Interviewer: The target is a DUF4160 domain-containing protein from Desulfovibrionaceae, possibly just one domain of it: MLVSGEKLISPTIHRINKIKISLNANDHNSPHIHVVSPDFIVLINIRTCEVFKGQARAAQLNDVLSWVKENQEWLLEEWEKRGK

The starting binder is an antibody Fv: VH: QVQLTESGPGLVAPSQSLSITCTVSGFSLTQLRMHWVRQPPGKGLEWLVVIYTQGDADYNSALKSRLSISKDNSKSQVFLKMNSLQTDDTAMYYCARGVTMGYWGQGTTLTVSS VL: DIELTQSPATLSVTPGDSVSLSCRASQSVGGNLHWYQQKSHESPRLLIKYASILGSGIPSRFSGSGSGTDFTLSINSVETEDFGMYFCQQSKSETYTFGGGTKLEIK

Where do they meet?

Designer: Mainly along a helical stretch of the target, including Gln72, Glu73, Trp74, Leu76, Glu77 and Glu80, and at the loop residues Arg47 and Thr48. H: and L: mark the binder's heavy and light chains, each numbered sequentially. Every structure and binding effect here is a computational call, not a measurement. Each candidate is built on, and compared with, the best design so far, the incumbent.

Interviewer: Does L:Asn32 to Ser disrupt association with the target?

Designer: Yes, severely, the prediction says. This CDR-L1 asparagine hydrogen-bonds to target Arg47, and with serine no reliable binding arrangement emerges. The shorter side chain may not reach the arginine.

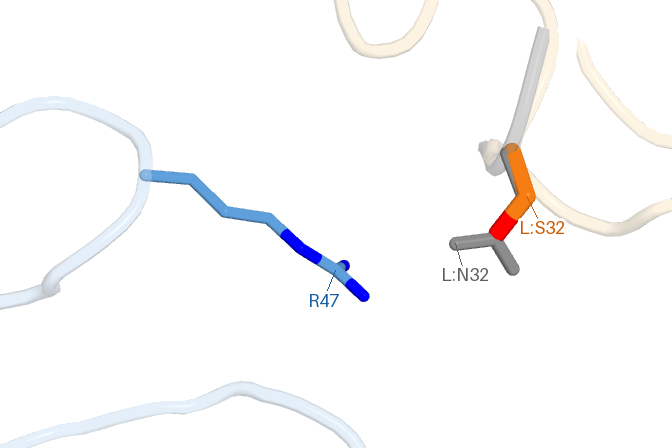
L:Asn32 to Ser overlaid on the incumbent's pose by target Arg47, with the old side chain gray, the new one orange and target residues blue. Each close-up shows one of several predicted models, with close polar atoms joined by dashes; the text follows the consensus of the predictions, so the two can differ.

Interviewer: Where does H:Val99 to Trp stand relative to the incumbent?

Designer: Far behind in predicted binding. The CDR-H3 valine rests against target Leu76 while its backbone hydrogen-bonds to Glu73. The variant cannot be placed with confidence, perhaps because a bulky indole won't fit where the backbone approaches so closely.

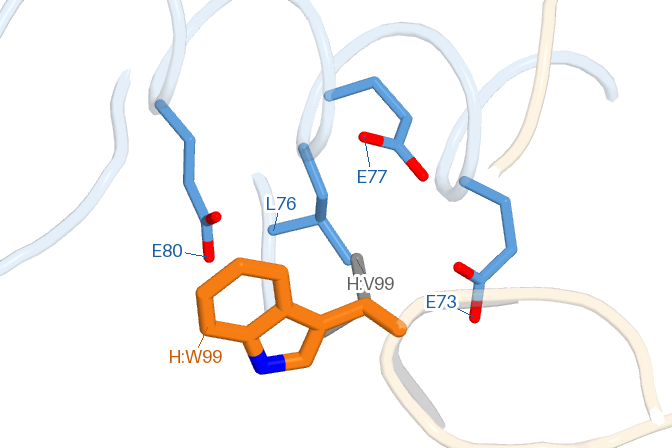
H:Val99 to Trp overlaid on the incumbent's pose, near target Glu73 and Leu76.

Interviewer: Does H:Thr100 to His hurt binding?

Designer: Yes, it is expected to hurt badly. This neighboring threonine hydrogen-bonds to target Glu73, whereas the histidine variant has no dependable pose. Histidine can donate a hydrogen bond too, but its ring probably presents it in the wrong place.

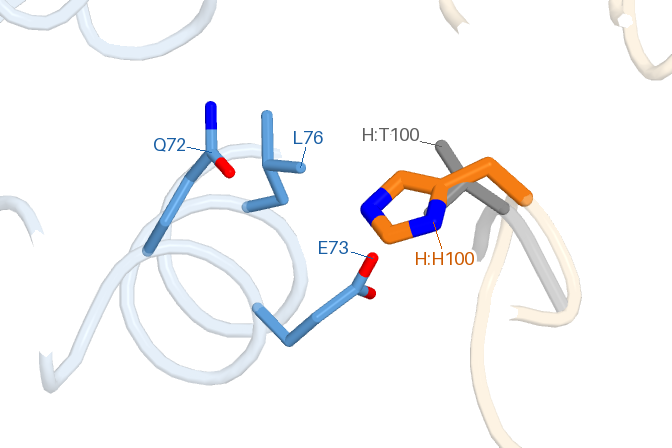
H:Thr100 to His overlaid on the incumbent's pose, near target Gln72 and Glu73.

Interviewer: Is L:Ile53 to Val likely to gain or lose affinity?

Designer: It is predicted to gain, and becomes the incumbent. In CDR-L2, isoleucine lies against target Arg47 and Thr48, while valine, one carbon smaller, keeps only Thr48. The contacts don't explain the gain, though a compact side chain may sit more comfortably beside that loop.

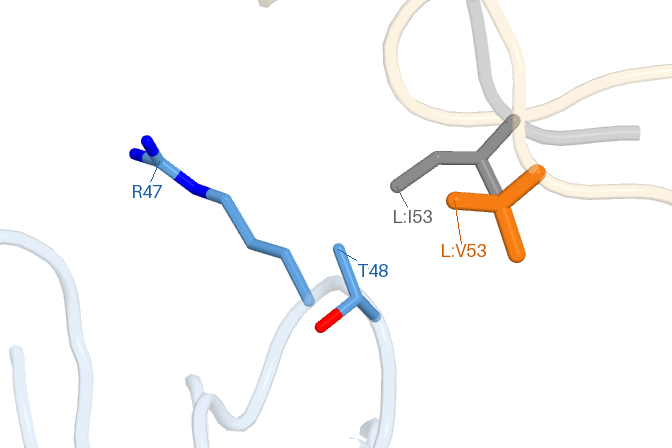
L:Ile53 to Val beside target Arg47 and Thr48.

Interviewer: Which way does affinity move with H:Leu32 to Asp?

Designer: Sharply downward in the prediction. This CDR-H1 leucine nestles against target Glu73 and Trp74; with aspartate, the complex is left uncertain. Trading a hydrophobic group for a negative charge beside a glutamate plausibly costs packing and adds repulsion.

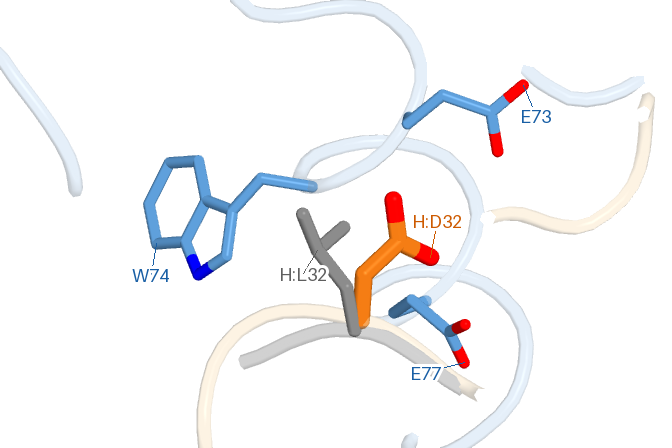
H:Leu32 to Asp overlaid on the incumbent's pose, near target Glu73, Trp74 and Glu77.

Interviewer: Does H:Thr53 to Ser disrupt association?

Designer: No, predicted association is about the same, so the incumbent stays. Either residue at this CDR-H2 position only grazes target Glu77 and Lys81, suggesting that threonine's methyl matters little. H:Gln54 picks up contact with Lys81, without evident benefit.

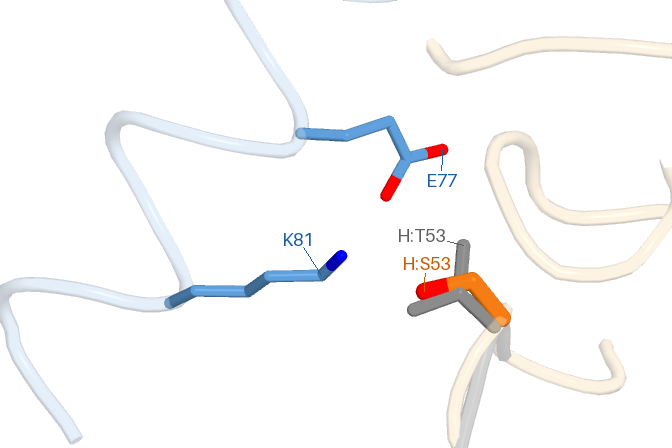
H:Thr53 to Ser beside target Glu77 and Lys81.

Interviewer: How does L:Val53 to Tyr compare with the incumbent?

Designer: It falls behind in modelled binding. Tyrosine leans on target Thr48 just as valine does, so the large ring finds no new partner. The contacts alone don't account for the loss.

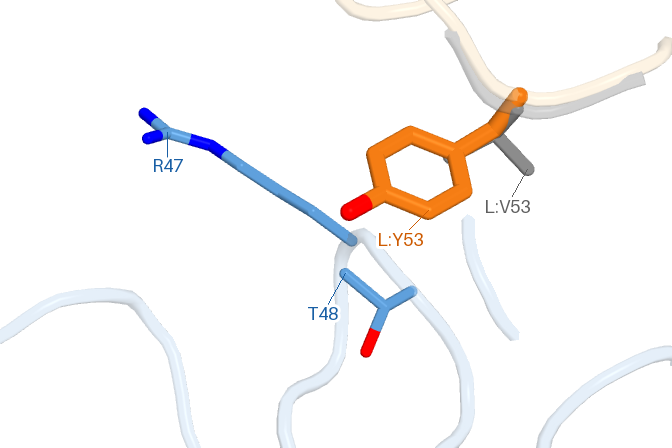
L:Val53 to Tyr beside target Arg47 and Thr48.

Interviewer: Do H:Thr30 to Lys, H:Arg33 to Tyr and H:Thr53 to Tyr together hurt binding?

Designer: Yes, the predicted loss is large, and no credible pose remains. The threonines only brush the target, H:Thr30 at Lys81. But H:Arg33, in CDR-H1, forms salt bridges with target Glu77 and Glu80, and also meets Glu77 through packing and a backbone hydrogen bond. Removing its charge is the obvious suspect, though the three mutations can't be separated.

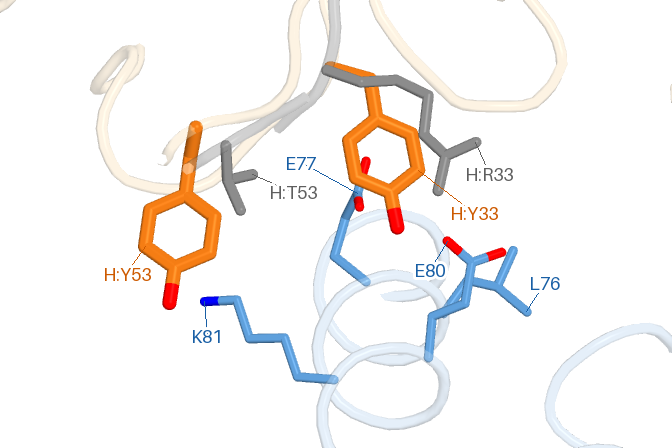
H:Arg33 to Tyr and H:Thr53 to Tyr overlaid on the incumbent's pose, near target Glu77, Glu80 and Lys81.

Interviewer: Should L:Val53 to Pro gain or lose affinity?

Designer: It is expected to lose a great deal. Valine's contact with target Thr48 gives way to an unresolved interface. Proline is compact, but it restricts the backbone and lacks an amide hydrogen, so it may distort CDR-L2.

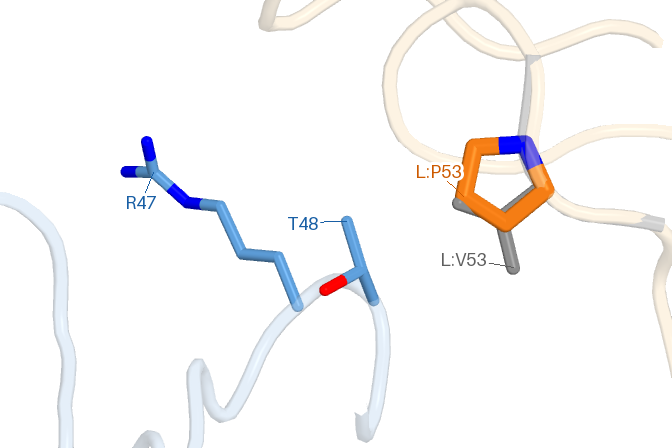
L:Val53 to Pro overlaid on the incumbent's pose, near target Arg47 and Thr48.

Interviewer: Where does affinity go with H:Leu32 to Tyr, L:Tyr50 to Arg and L:Val53 to Ile?

Designer: Steeply down, as computed, with no trustworthy pose. L:Tyr50, in CDR-L2, lies against target Arg47 and Leu76, so arginine there could bring like charges together. Tyrosine at H:32 might crowd target Glu73 and Trp74, and isoleucine reverses the earlier gain. No single mutation can take the blame.

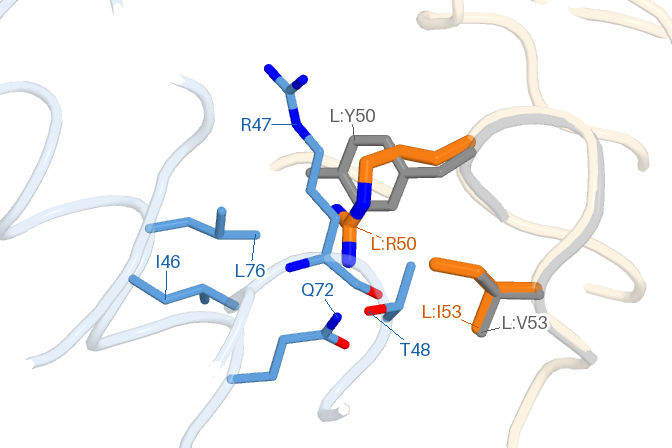
L:Tyr50 to Arg and L:Val53 to Ile overlaid on the incumbent's pose, near target Arg47, Thr48 and Leu76.

Interviewer: Does L:Val53 to Leu disrupt association?

Designer: Yes, predicted association weakens. Leucine gives up target Thr48 and merely skims Arg47, Cys49 and Gln72, while L:Asn32 loses its hydrogen bond to Arg47. Both side chains are hydrophobic, so shape seems to matter here.

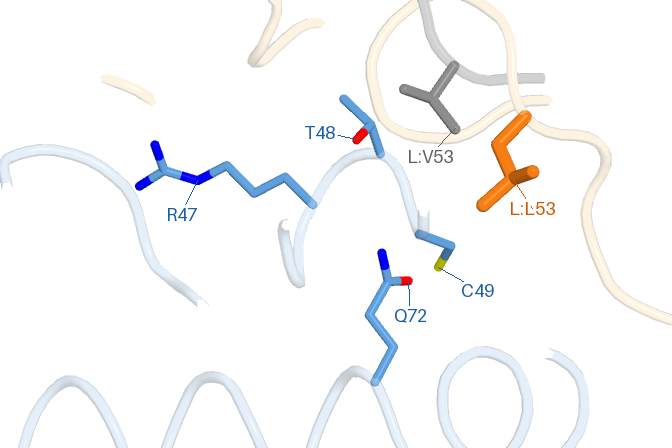
L:Val53 to Leu among target Arg47, Thr48, Cys49 and Gln72.

Interviewer: Where does L:Val53 to His stand?

Designer: Far behind the incumbent in predicted binding. The variant finds no convincing placement to replace valine's packing on target Thr48. A polar ring may suit that spot poorly, though why it fares so much worse than tyrosine is unclear.

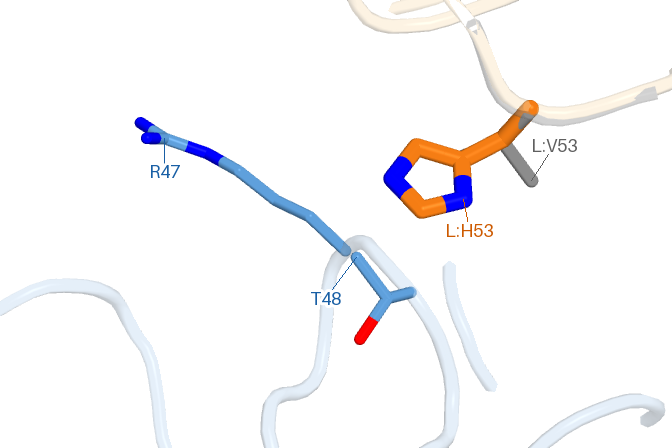
L:Val53 to His overlaid on the incumbent's pose, near target Arg47 and Thr48.

Interviewer: Does combining H:Gln31 to Glu, L:Tyr50 to Trp and L:Val53 to Thr hurt binding?

Designer: Yes, heavily in the prediction, and the pose becomes uncertain. H:Gln31, in CDR-H1, rests on target Trp74, and glutamate adds negative charge near an acidic helix. Tryptophan enlarges the ring against target Arg47 and Leu76, while threonine puts a hydroxyl where valine meets Thr48. Any of these could contribute.

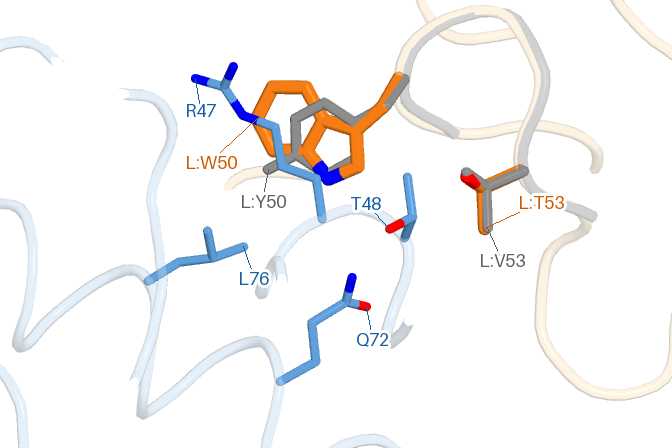
L:Tyr50 to Trp and L:Val53 to Thr overlaid on the incumbent's pose, near target Arg47, Thr48 and Leu76.

Interviewer: Is L:Tyr50 to Phe likely to gain or lose affinity?

Designer: A gain is predicted, and it takes over as incumbent, keeping L:Val53. Both rings pack against target Arg47 and Leu76, so the contacts don't reveal why. Tyrosine's hydroxyl shows no hydrogen bond to the target, and dropping it may avoid the cost of burying a polar group.

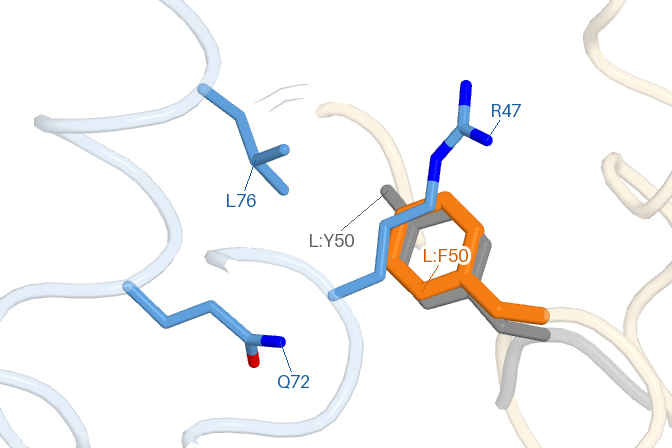
L:Tyr50 to Phe beside target Arg47, Gln72 and Leu76.

Interviewer: Which way does affinity move with H:Gln31 to Arg, L:Asn32 to Asp and L:Tyr96 to Arg?

Designer: Upward in the prediction, so all three are carried forward. Aspartate keeps asparagine's reach and turns the hydrogen bond with target Arg47 into a salt bridge. H:Arg31 lies on target Trp74 as glutamine did, possibly adding a cation–π attraction. L:96, in CDR-L3, makes no consistent target contact either way. The salt bridge is an appealing explanation, but the gain belongs to the set.

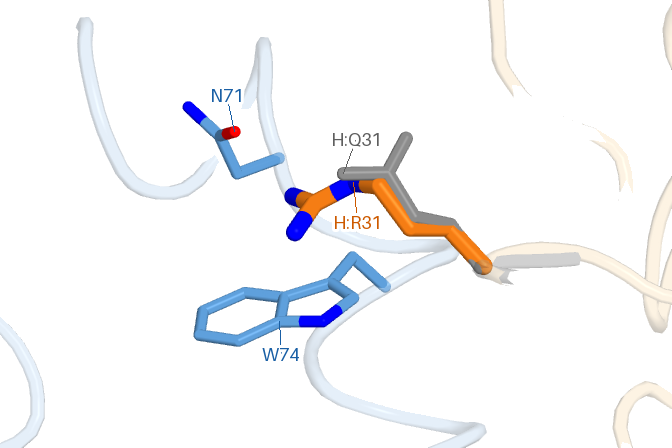
H:Gln31 to Arg beside target Asn71 and Trp74.

Interviewer: Does L:Lys49 to Val disrupt association?

Designer: Yes, predicted association suffers greatly. This framework lysine hydrogen-bonds to target Gln72, while valine, short and without a side-chain donor, keeps no steady contact. A residue outside the CDRs can apparently matter a lot.

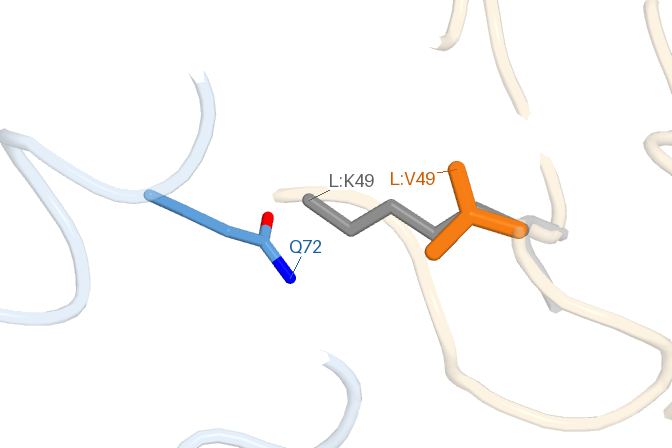
L:Lys49 to Val beside target Gln72.

Interviewer: Which design comes out best overall?

Designer: The one combining H:Gln31 to Arg, L:Asn32 to Asp, L:Tyr50 to Phe, L:Ile53 to Val and L:Tyr96 to Arg. It has a confidently modelled interface and far better predicted binding than the start.

Its sequence is: VH: QVQLTESGPGLVAPSQSLSITCTVSGFSLTRLRMHWVRQPPGKGLEWLVVIYTQGDADYNSALKSRLSISKDNSKSQVFLKMNSLQTDDTAMYYCARGVTMGYWGQGTTLTVSS VL: DIELTQSPATLSVTPGDSVSLSCRASQSVGGDLHWYQQKSHESPRLLIKFASVLGSGIPSRFSGSGSGTDFTLSINSVETEDFGMYFCQQSKSETRTFGGGTKLEIK

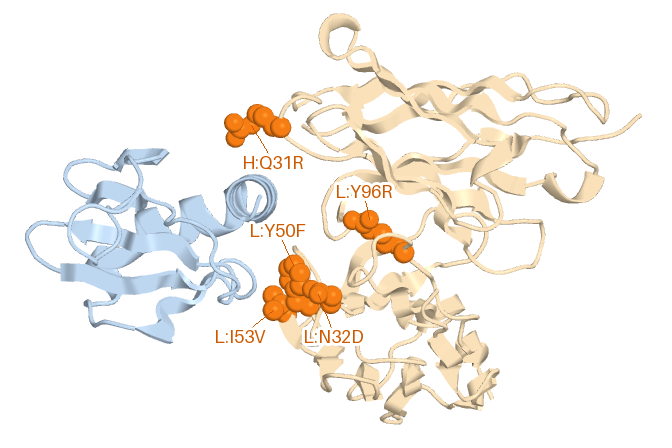
The whole final complex, with the target pale blue, the binder pale orange and side chains that differ from the start as orange spheres.

Interviewer: What does this target want from a binder?

Designer: The predictions favor matched charges and modestly sized packing groups. Along the target's helix, that means a positive H:Arg33 for Glu77 and Glu80, a hydrophobic H:Leu32 against Glu73 and Trp74, and compact H:Val99 and H:Thr100 hydrogen-bonding to Glu73. Target Gln72 suits a long donor, L:Lys49.

At the target's loop, they favor a plain aromatic L:Phe50 against Arg47 and nearby Leu76, and a small, branched L:Val53 on Thr48. L:Asp32 opposite Arg47 and H:Arg31 on Trp74 are favored too, though only as part of a set.

They argue against large rings at H:99 or H:100, a negative charge at H:32, shorter side chains at L:32 or L:49, and proline or anything larger than valine at L:53.